The target was cytidine deaminase from a Nitrospirota bacterium.

Target sequence: MSELLVLIKAAQEALGFSQPRYSNFSVGVAVQTESGRVYKGSNFENPSLMMSLCAEKVAILKALSEVKEDIKKILILSQEDEYCYPCGSCRQFIYEFCPQAEIYLYSSKGIKKYTIEELLPHAFKR

Starting minibinder sequence: SRRRLMAIARKRRGGGPATRRDRRFLNRIKRRLARRIEYLEAQDSPRAEERAEELIVLYTKVDALQ

In silico complex, binder last:
Amino acid sequence: MSELLVLIKAAQEALGFSQPRYSNFSVGVAVQTESGRVYKGSNFENPSLMMSLCAEKVAILKALSEVKEDIKKILILSQEDEYCYPCGSCRQFIYEFCPQAEIYLYSSKGIKKYTIEELLPHAFKR
Amino acid sequence: SRRRLMAIARKRRGGGPATRRDRRFLNRIKRRLARRIEYLEAQDSPRAEERAEELIVLYTKVDALQ
């Protein structure tokens, strides 16, 4: 089975758990580790937007809390069938924890692929 | 087979359940697509990768009909 098909299905399953209480914008994410393990995340919104959790952070943290492997693929989709680009804070988060991951955006119109350097060319560095 | 896919899609938009016969047909299409995707991904070329991604999108649309 194609790795992208597995990730798309996992991200679609994650959509069903989204709690987009304020935006009504559901996001599903699947990440794949080097060994092929898949972790899923969806967004959970809070009245304080700073307290909301992006689907990307949920999926990445679940993986990194269970395995000591690099994440090689991140697939993002939304319920509205539009390409769902990670927000700036999630781009910085990916840069920090998954700098080598391929980032895939799915829609019925096609698949877009990025590196984090393409999405955040001047990331915060220390 | 395209005409049959479109007929199933119209039924699903109307809220009608997929029949056992429709599910069998959709599964057959998905298996054929999966094999072709796997073949294209093994070619290690940009053109084959683009075609595989097109078929991945089609597979996903077919899967949503179930």

Every structure and binding effect described here was predicted by computer, not measured.

Consider first I37L, E53D and D63Q, which together worsened predicted binding. Leu37, in the binder's second helix, settled against target Leu5, but in the third helix Asp53 and Gln63 gave up the salt bridges to target Lys113 and Lys9. The pose also shifted, drawing binder Val57 and Lys61 away from target Ser108. No single replacement could be blamed, and the starting design remained the incumbent.

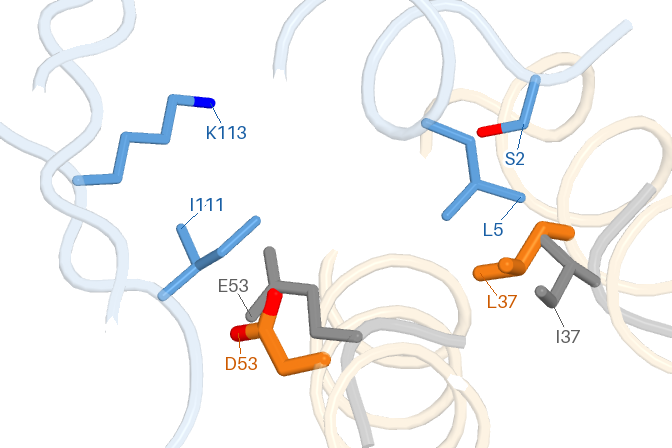
I37L and E53D near target Ser2, Leu5, Ile111 and Lys113, with old side chains in gray, new ones in orange and target residues in blue. Each close-up shows one of several predicted models, with close polar atoms joined by dashes; the text goes by what most predictions agree on, which may be fewer bonds.

Y59A appeared severely detrimental to modelled binding. Tyr59, in the binder's third helix, had rested on Leu5 of the target's N-terminal helix, and with alanine there the complex could not be placed reliably. A methyl group was probably too small to cover that leucine.

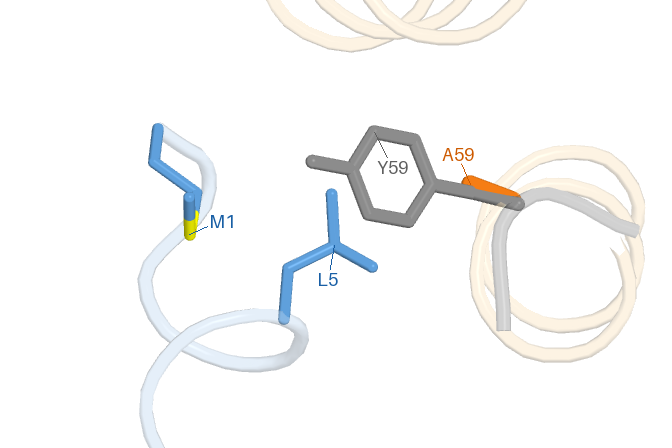
Y59A beside target Met1 and Leu5.

With I56M, the target was expected to be held more weakly. Ile56, also in the third helix, had spanned the target's helical Leu4 and Leu5 and its strand residue Ile111. Methionine kept the leucines but traded Ile111 for Ile8, suggesting that a flexible, unbranched chain fitted this hydrophobic patch less well.

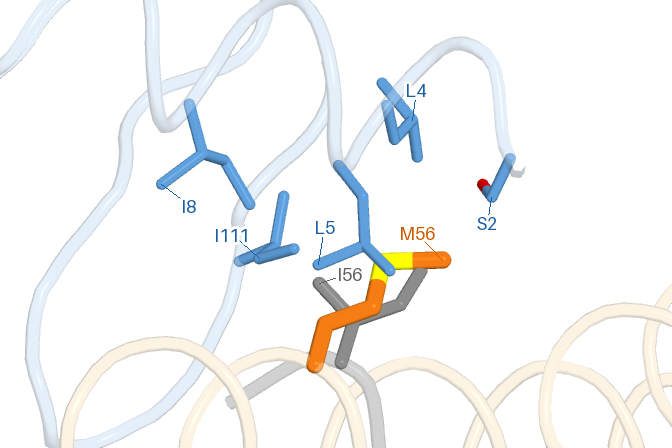
I56M among target Leu4, Leu5, Ile8 and Ile111.

For the combination of A34D, L58R and T60V, the computed consequence was a gain in binding. Binder Thr60 had lain against target Tyr106, and valine, with a methyl in place of the hydroxyl, reached Ile8 as well. Asp34, in the binder's second helix, only grazed target Met1, Ser2 and Leu5, while position 58 made no lasting contact before or after. Binder Asp63 lost its salt bridge to target Lys9. This variant could not show which replacement mattered, and all three were carried into the new incumbent.

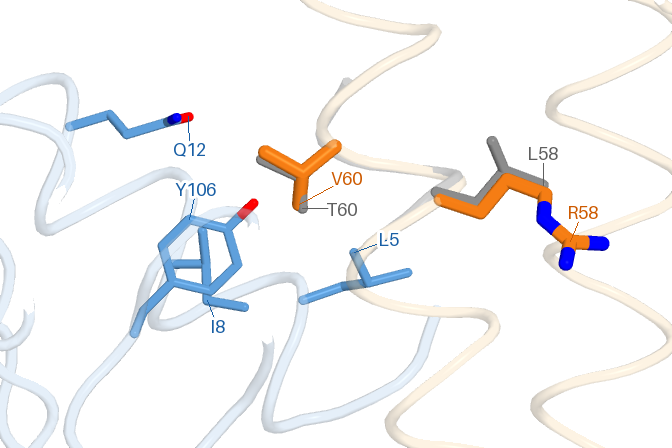
T60V and L58R, with target Leu5, Ile8, Gln12 and Tyr106.

The predicted affinity conferred by I37A, E41Y and E53R trailed the incumbent's by a wide margin. Ala37 lost a light touch on the target, and Tyr41 lacked the hydrogen bond that binder Glu41 had made to target Ser2. Arg53 lay against target Leu4 and Ile111 and hydrogen-bonded to the latter's backbone, but it put a positive charge beside Lys113 where a salt bridge had been. Repulsion plausibly added to the other losses.

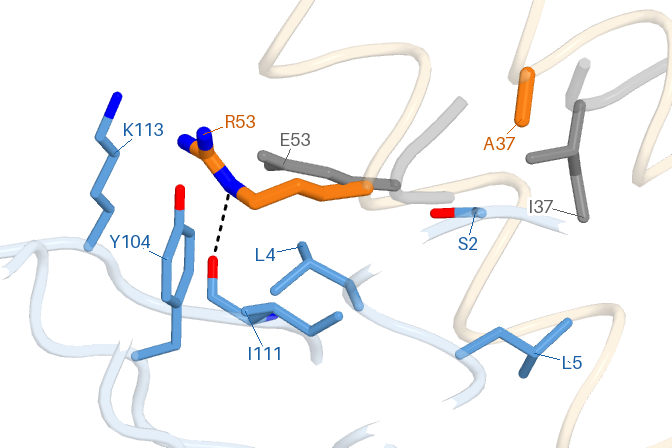
E53R and I37A, with target Ser2, Leu4, Leu5, Ile111 and Lys113.

In this model, D34E left the binder worse at binding. Aspartate had brushed target Met1, Ser2 and Leu5, whereas the longer glutamate brushed only Met1, and binder Glu41 now leaned on Ser2. Such marginal changes did not explain the loss.

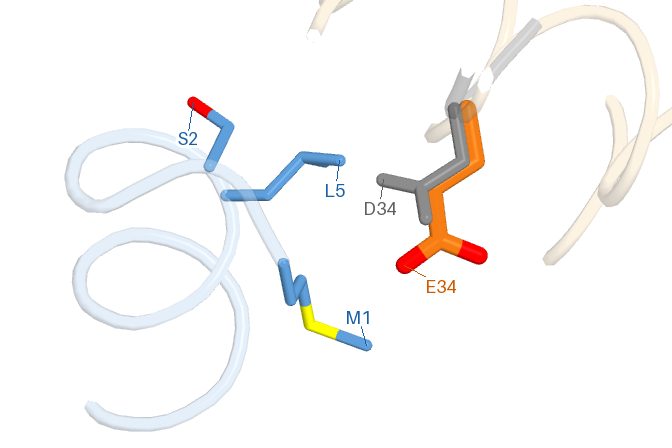
D34E near target Met1, Ser2 and Leu5.

Next came E41Q, I56L and K61L, which greatly worsened predicted binding. In the incumbent, Glu41 hydrogen-bonded to target Ser2, Ile56 sat on Leu4 and Leu5, and Lys61, in the binder's third helix, hydrogen-bonded to the backbone of target Ser108. The variant yielded no trustworthy binding arrangement, so the damage could not be traced to any one of these sites.

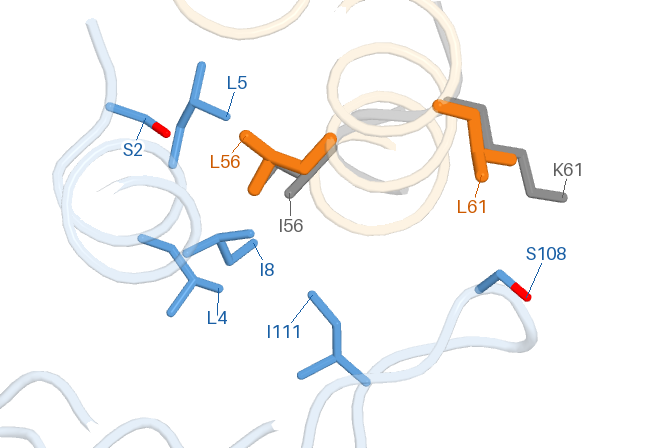
I56L and K61L, with target Leu4, Leu5, Ser108 and Ile111.

I56S, V60M and D63E together appeared detrimental to computed binding. Small, polar Ser56 kept target Leu4 but let go of Leu5, and binder Glu41 lost its hydrogen bond to Ser2. In return, Met60 extended to target Lys9, Glu63 formed a salt bridge with that lysine, and binder Asp34 engaged the target's N-terminus more closely. Those additions may have been too little to offset the thinner hydrophobic packing at position 56.

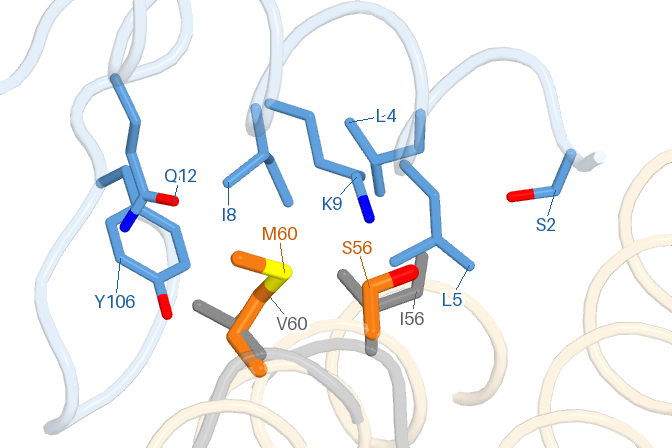
V60M and I56S, with target Leu4, Leu5, Ile8, Lys9 and Tyr106.

With E53Y, the target was predicted to be held more tightly. Binder Glu53 had touched target Ile111 and paired with Lys113. Tyrosine gave up that salt bridge and laid its ring against target Leu4, Tyr104 and Ile111, where the helix meets the strands. Covering this largely nonpolar surface was apparently worth more than the charge pair, and the variant became the incumbent.

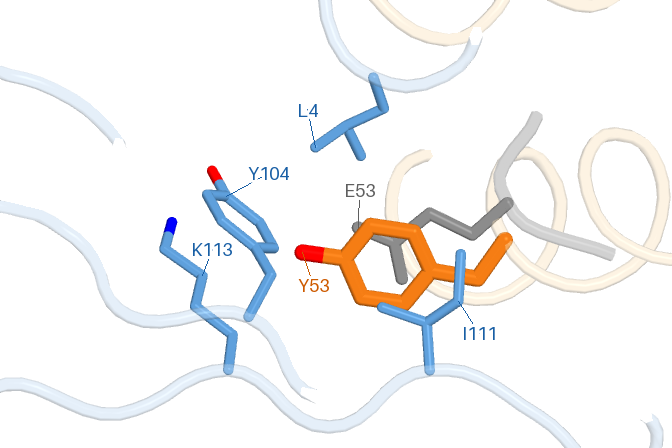
E53Y with target Leu4, Tyr104, Ile111 and Lys113.

For E38L, E49L and V60Y, the modelled result was a loss of binding. Leu38, in the binder's second helix, lay against target Met1 and Ser2 but lacked the glutamate's hydrogen bond to the Met1 backbone, and Leu49 dropped a salt bridge to target Lys113. Tyr60 left target Tyr106 for Leu5, Ile8 and Lys9, hydrogen-bonding to the Leu5 backbone. Binder Tyr53, Val57 and Lys61 all lost interactions on the strand side, while Asp34 gained some at the N-terminus. The bulky ring may have tipped the binder toward the target's helix, though it was never tested alone.

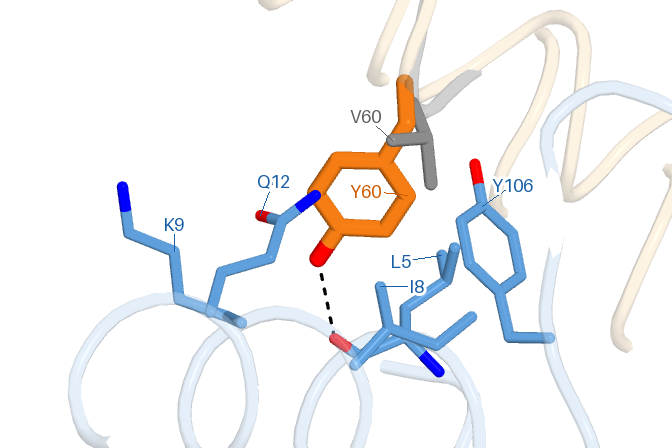
V60Y with target Leu5, Ile8, Lys9 and Tyr106.

The computed affinity with V60T roughly equalled the incumbent's, so valine stayed. Restoring threonine kept the contact with target Tyr106 and lost the one with Ile8. Either small, beta-branched residue seemed adequate, which cast doubt on T60V as the source of the earlier gain, although this binder now also carried Tyr53.

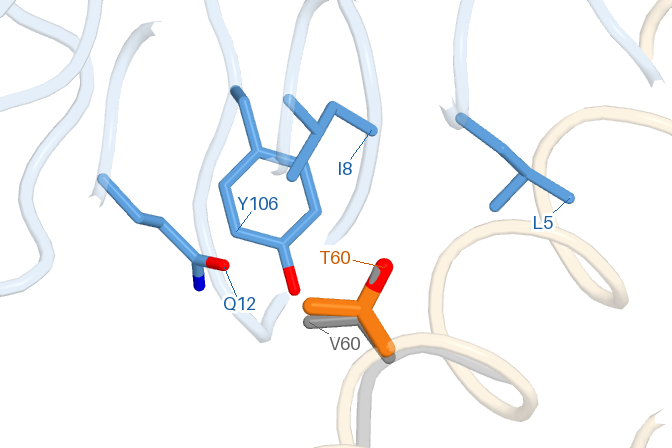
V60T with target Leu5, Ile8 and Tyr106.

In this model, E49D left the binder no better or worse at binding, and it was not kept. Glu49, early in the binder's third helix, had formed a salt bridge with target Lys113, which the shorter aspartate did not maintain. That pair probably contributed little, as is common for salt bridges exposed to water.

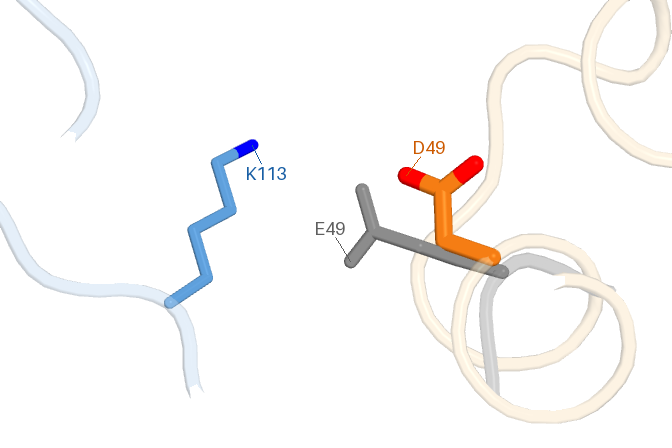
E49D and target Lys113.

Consider Y53F, which left predicted binding about where it was. Phenylalanine preserved the packing against target Leu4, Tyr104 and Ile111, and both it and binder Glu49 now lay against Lys113. This pointed to the ring, rather than the hydroxyl, as the useful part of Tyr53, which the incumbent retained.

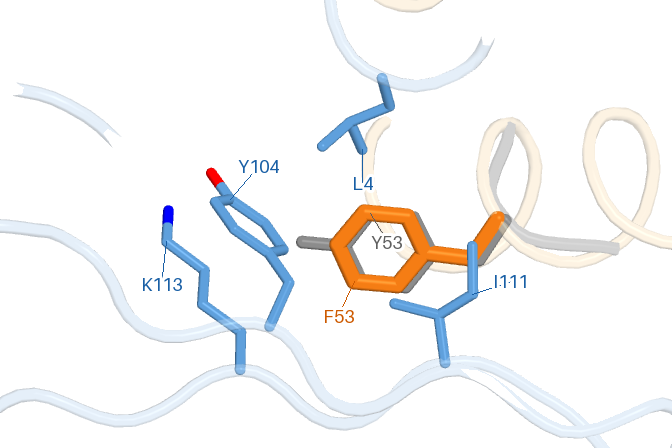
Y53F with target Leu4, Tyr104, Ile111 and Lys113.

I56E appeared highly detrimental to modelled binding. Where isoleucine had nestled among target Leu4, Leu5 and Ile111, glutamate left no dependable docked structure. Burying a carboxylate among those side chains would mean stripping away its water with no charged partner to compensate, a likely reason for the result.

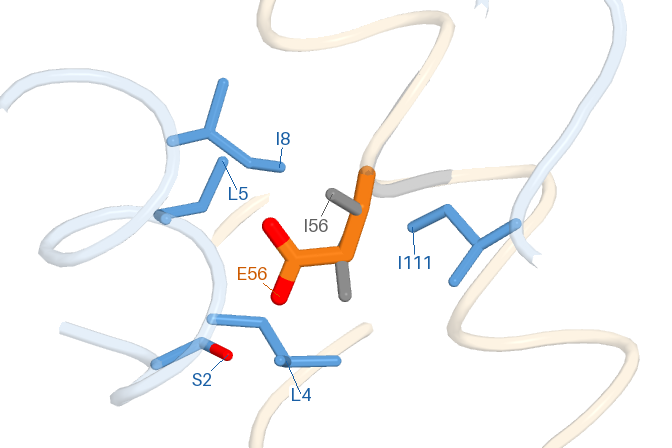
I56E laid onto the earlier design's pose, with target Leu4, Leu5, Ile8 and Ile111.

With I56L on its own, the target was expected to be held more weakly. Leucine touched the same target residues, Leu4, Leu5 and Ile111, but neighbouring binder Val57 lost contact with Ile111. Since the two side chains are isomers, the difference probably lay in shape, with isoleucine's branching giving the closer fit.

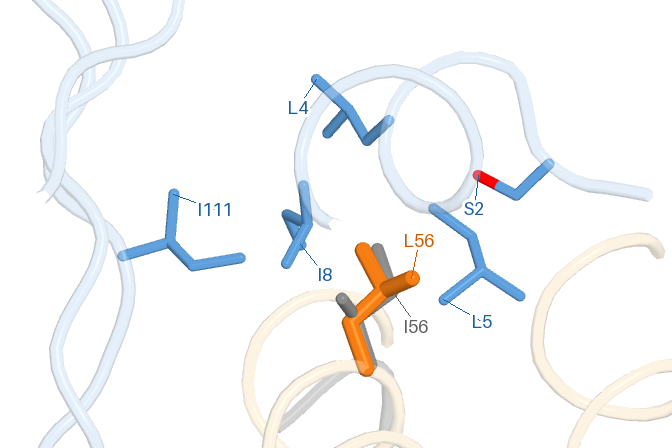
I56L among target Leu4, Leu5, Ile8 and Ile111.

The predicted consequence of E41V for complex formation was a loss. Binder Glu41 had hydrogen-bonded to Ser2 in the target's N-terminal loop, while the short, nonpolar valine made no persistent contact. Because this replacement came alone, it suggested that a polar side chain able to reach Ser2 was useful.

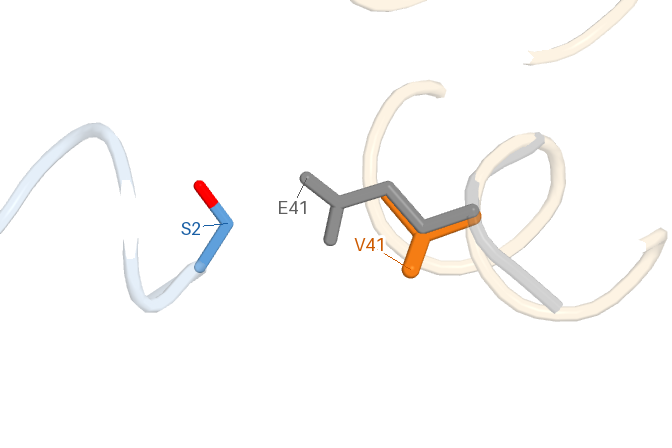
E41V and target Ser2.

The modelled affinity with K61H was about level with the incumbent's, and lysine stayed. It had rested against target Ser108 and hydrogen-bonded to its backbone, whereas histidine did not steadily engage the target. That loop contact therefore looked dispensable.

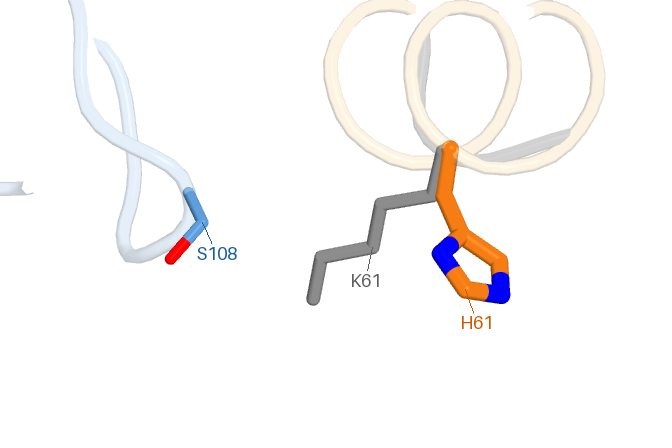
K61H and target Ser108.

In this model, D34G made little difference to binding and was not adopted. Glycine removed the faint contacts of binder Asp34 with target Met1, Ser2 and Leu5. The aspartate side chain thus seemed to add little, leaving the gain from A34D, L58R and T60V without a clear source.

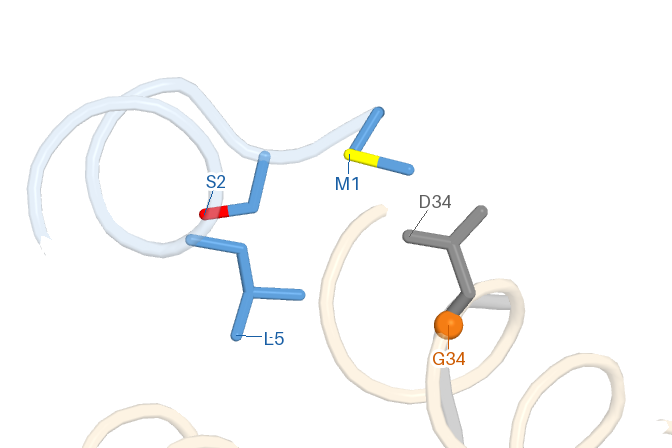
D34G near target Met1, Ser2 and Leu5.

Then came E49D, Y53T and Y59F, which together worsened predicted binding. Asp49 again lacked the salt bridge to target Lys113, and Phe59 lay on Leu5 as tyrosine had. Thr53 kept target Ile111 but no longer reached Leu4 or Tyr104. As E49D alone had been neutral and Phe59 kept its contact, losing the ring at position 53 was the likeliest cause, though it was not isolated.

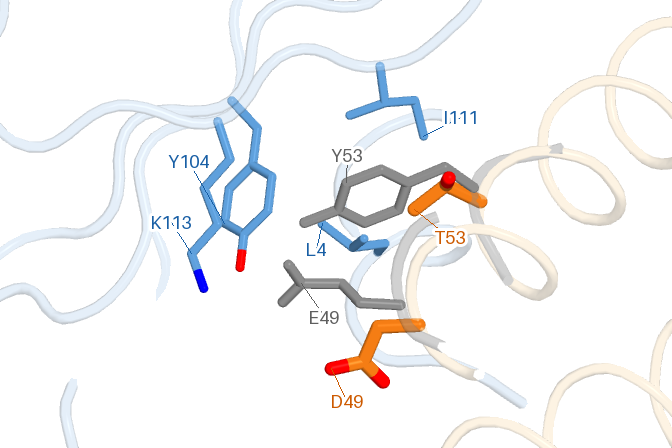
Y53T and E49D, with target Leu4, Tyr104, Ile111 and Lys113.

The best design overall carried A34D, E53Y, L58R and T60V. It was predicted to bind far better than the starting design, with a confidently modelled interface.

Final sequence: SRRRLMAIARKRRGGGPATRRDRRFLNRIKRRLDRRIEYLEAQDSPRAEERAYELIVRYVKVDALQ

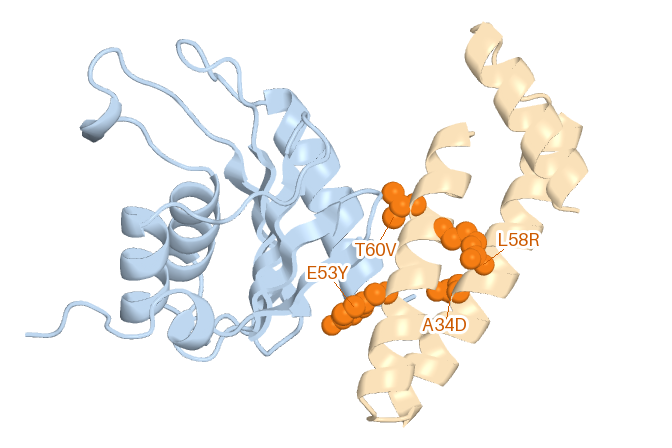
The final complex, with the target in pale blue, the binder in pale orange and the side chains that differ from the start as orange spheres.

The predictions favored a binder whose third helix covered the hydrophobic surface formed by target Leu4, Leu5 and Ile8 on the helix and Tyr104, Tyr106 and Ile111 on the strands. Binder positions 53, 56 and 59 appeared to carry most of that interface. Position 53 did best with an aromatic ring, either tyrosine or phenylalanine. Position 56 preferred isoleucine, even over leucine or methionine. Position 59 seemed to need a large side chain over target Leu5, with tyrosine the best-supported choice. Alongside them, valine or threonine at 60 sufficed against target Tyr106, and binder Val57, never varied, lay against Ser108, Gly110 and Ile111.

Among the polar contacts, the predictions favored keeping binder Glu41 for its hydrogen bond to target Ser2. Binder Glu49 and Lys61 could each lose their contacts at little computed cost. The final model also had binder Glu38 bonded to the backbone of target Met1 and Asp63 paired with Lys9, but neither was tested alone.

The clearest things to avoid were a negative charge at binder position 56 and alanine at 59, followed by valine at 41 and glutamate at 34. Serine at 56, small or positively charged residues at 53 and bulky ones at 60 also accompanied weaker predicted binding, though only in combination with other replacements.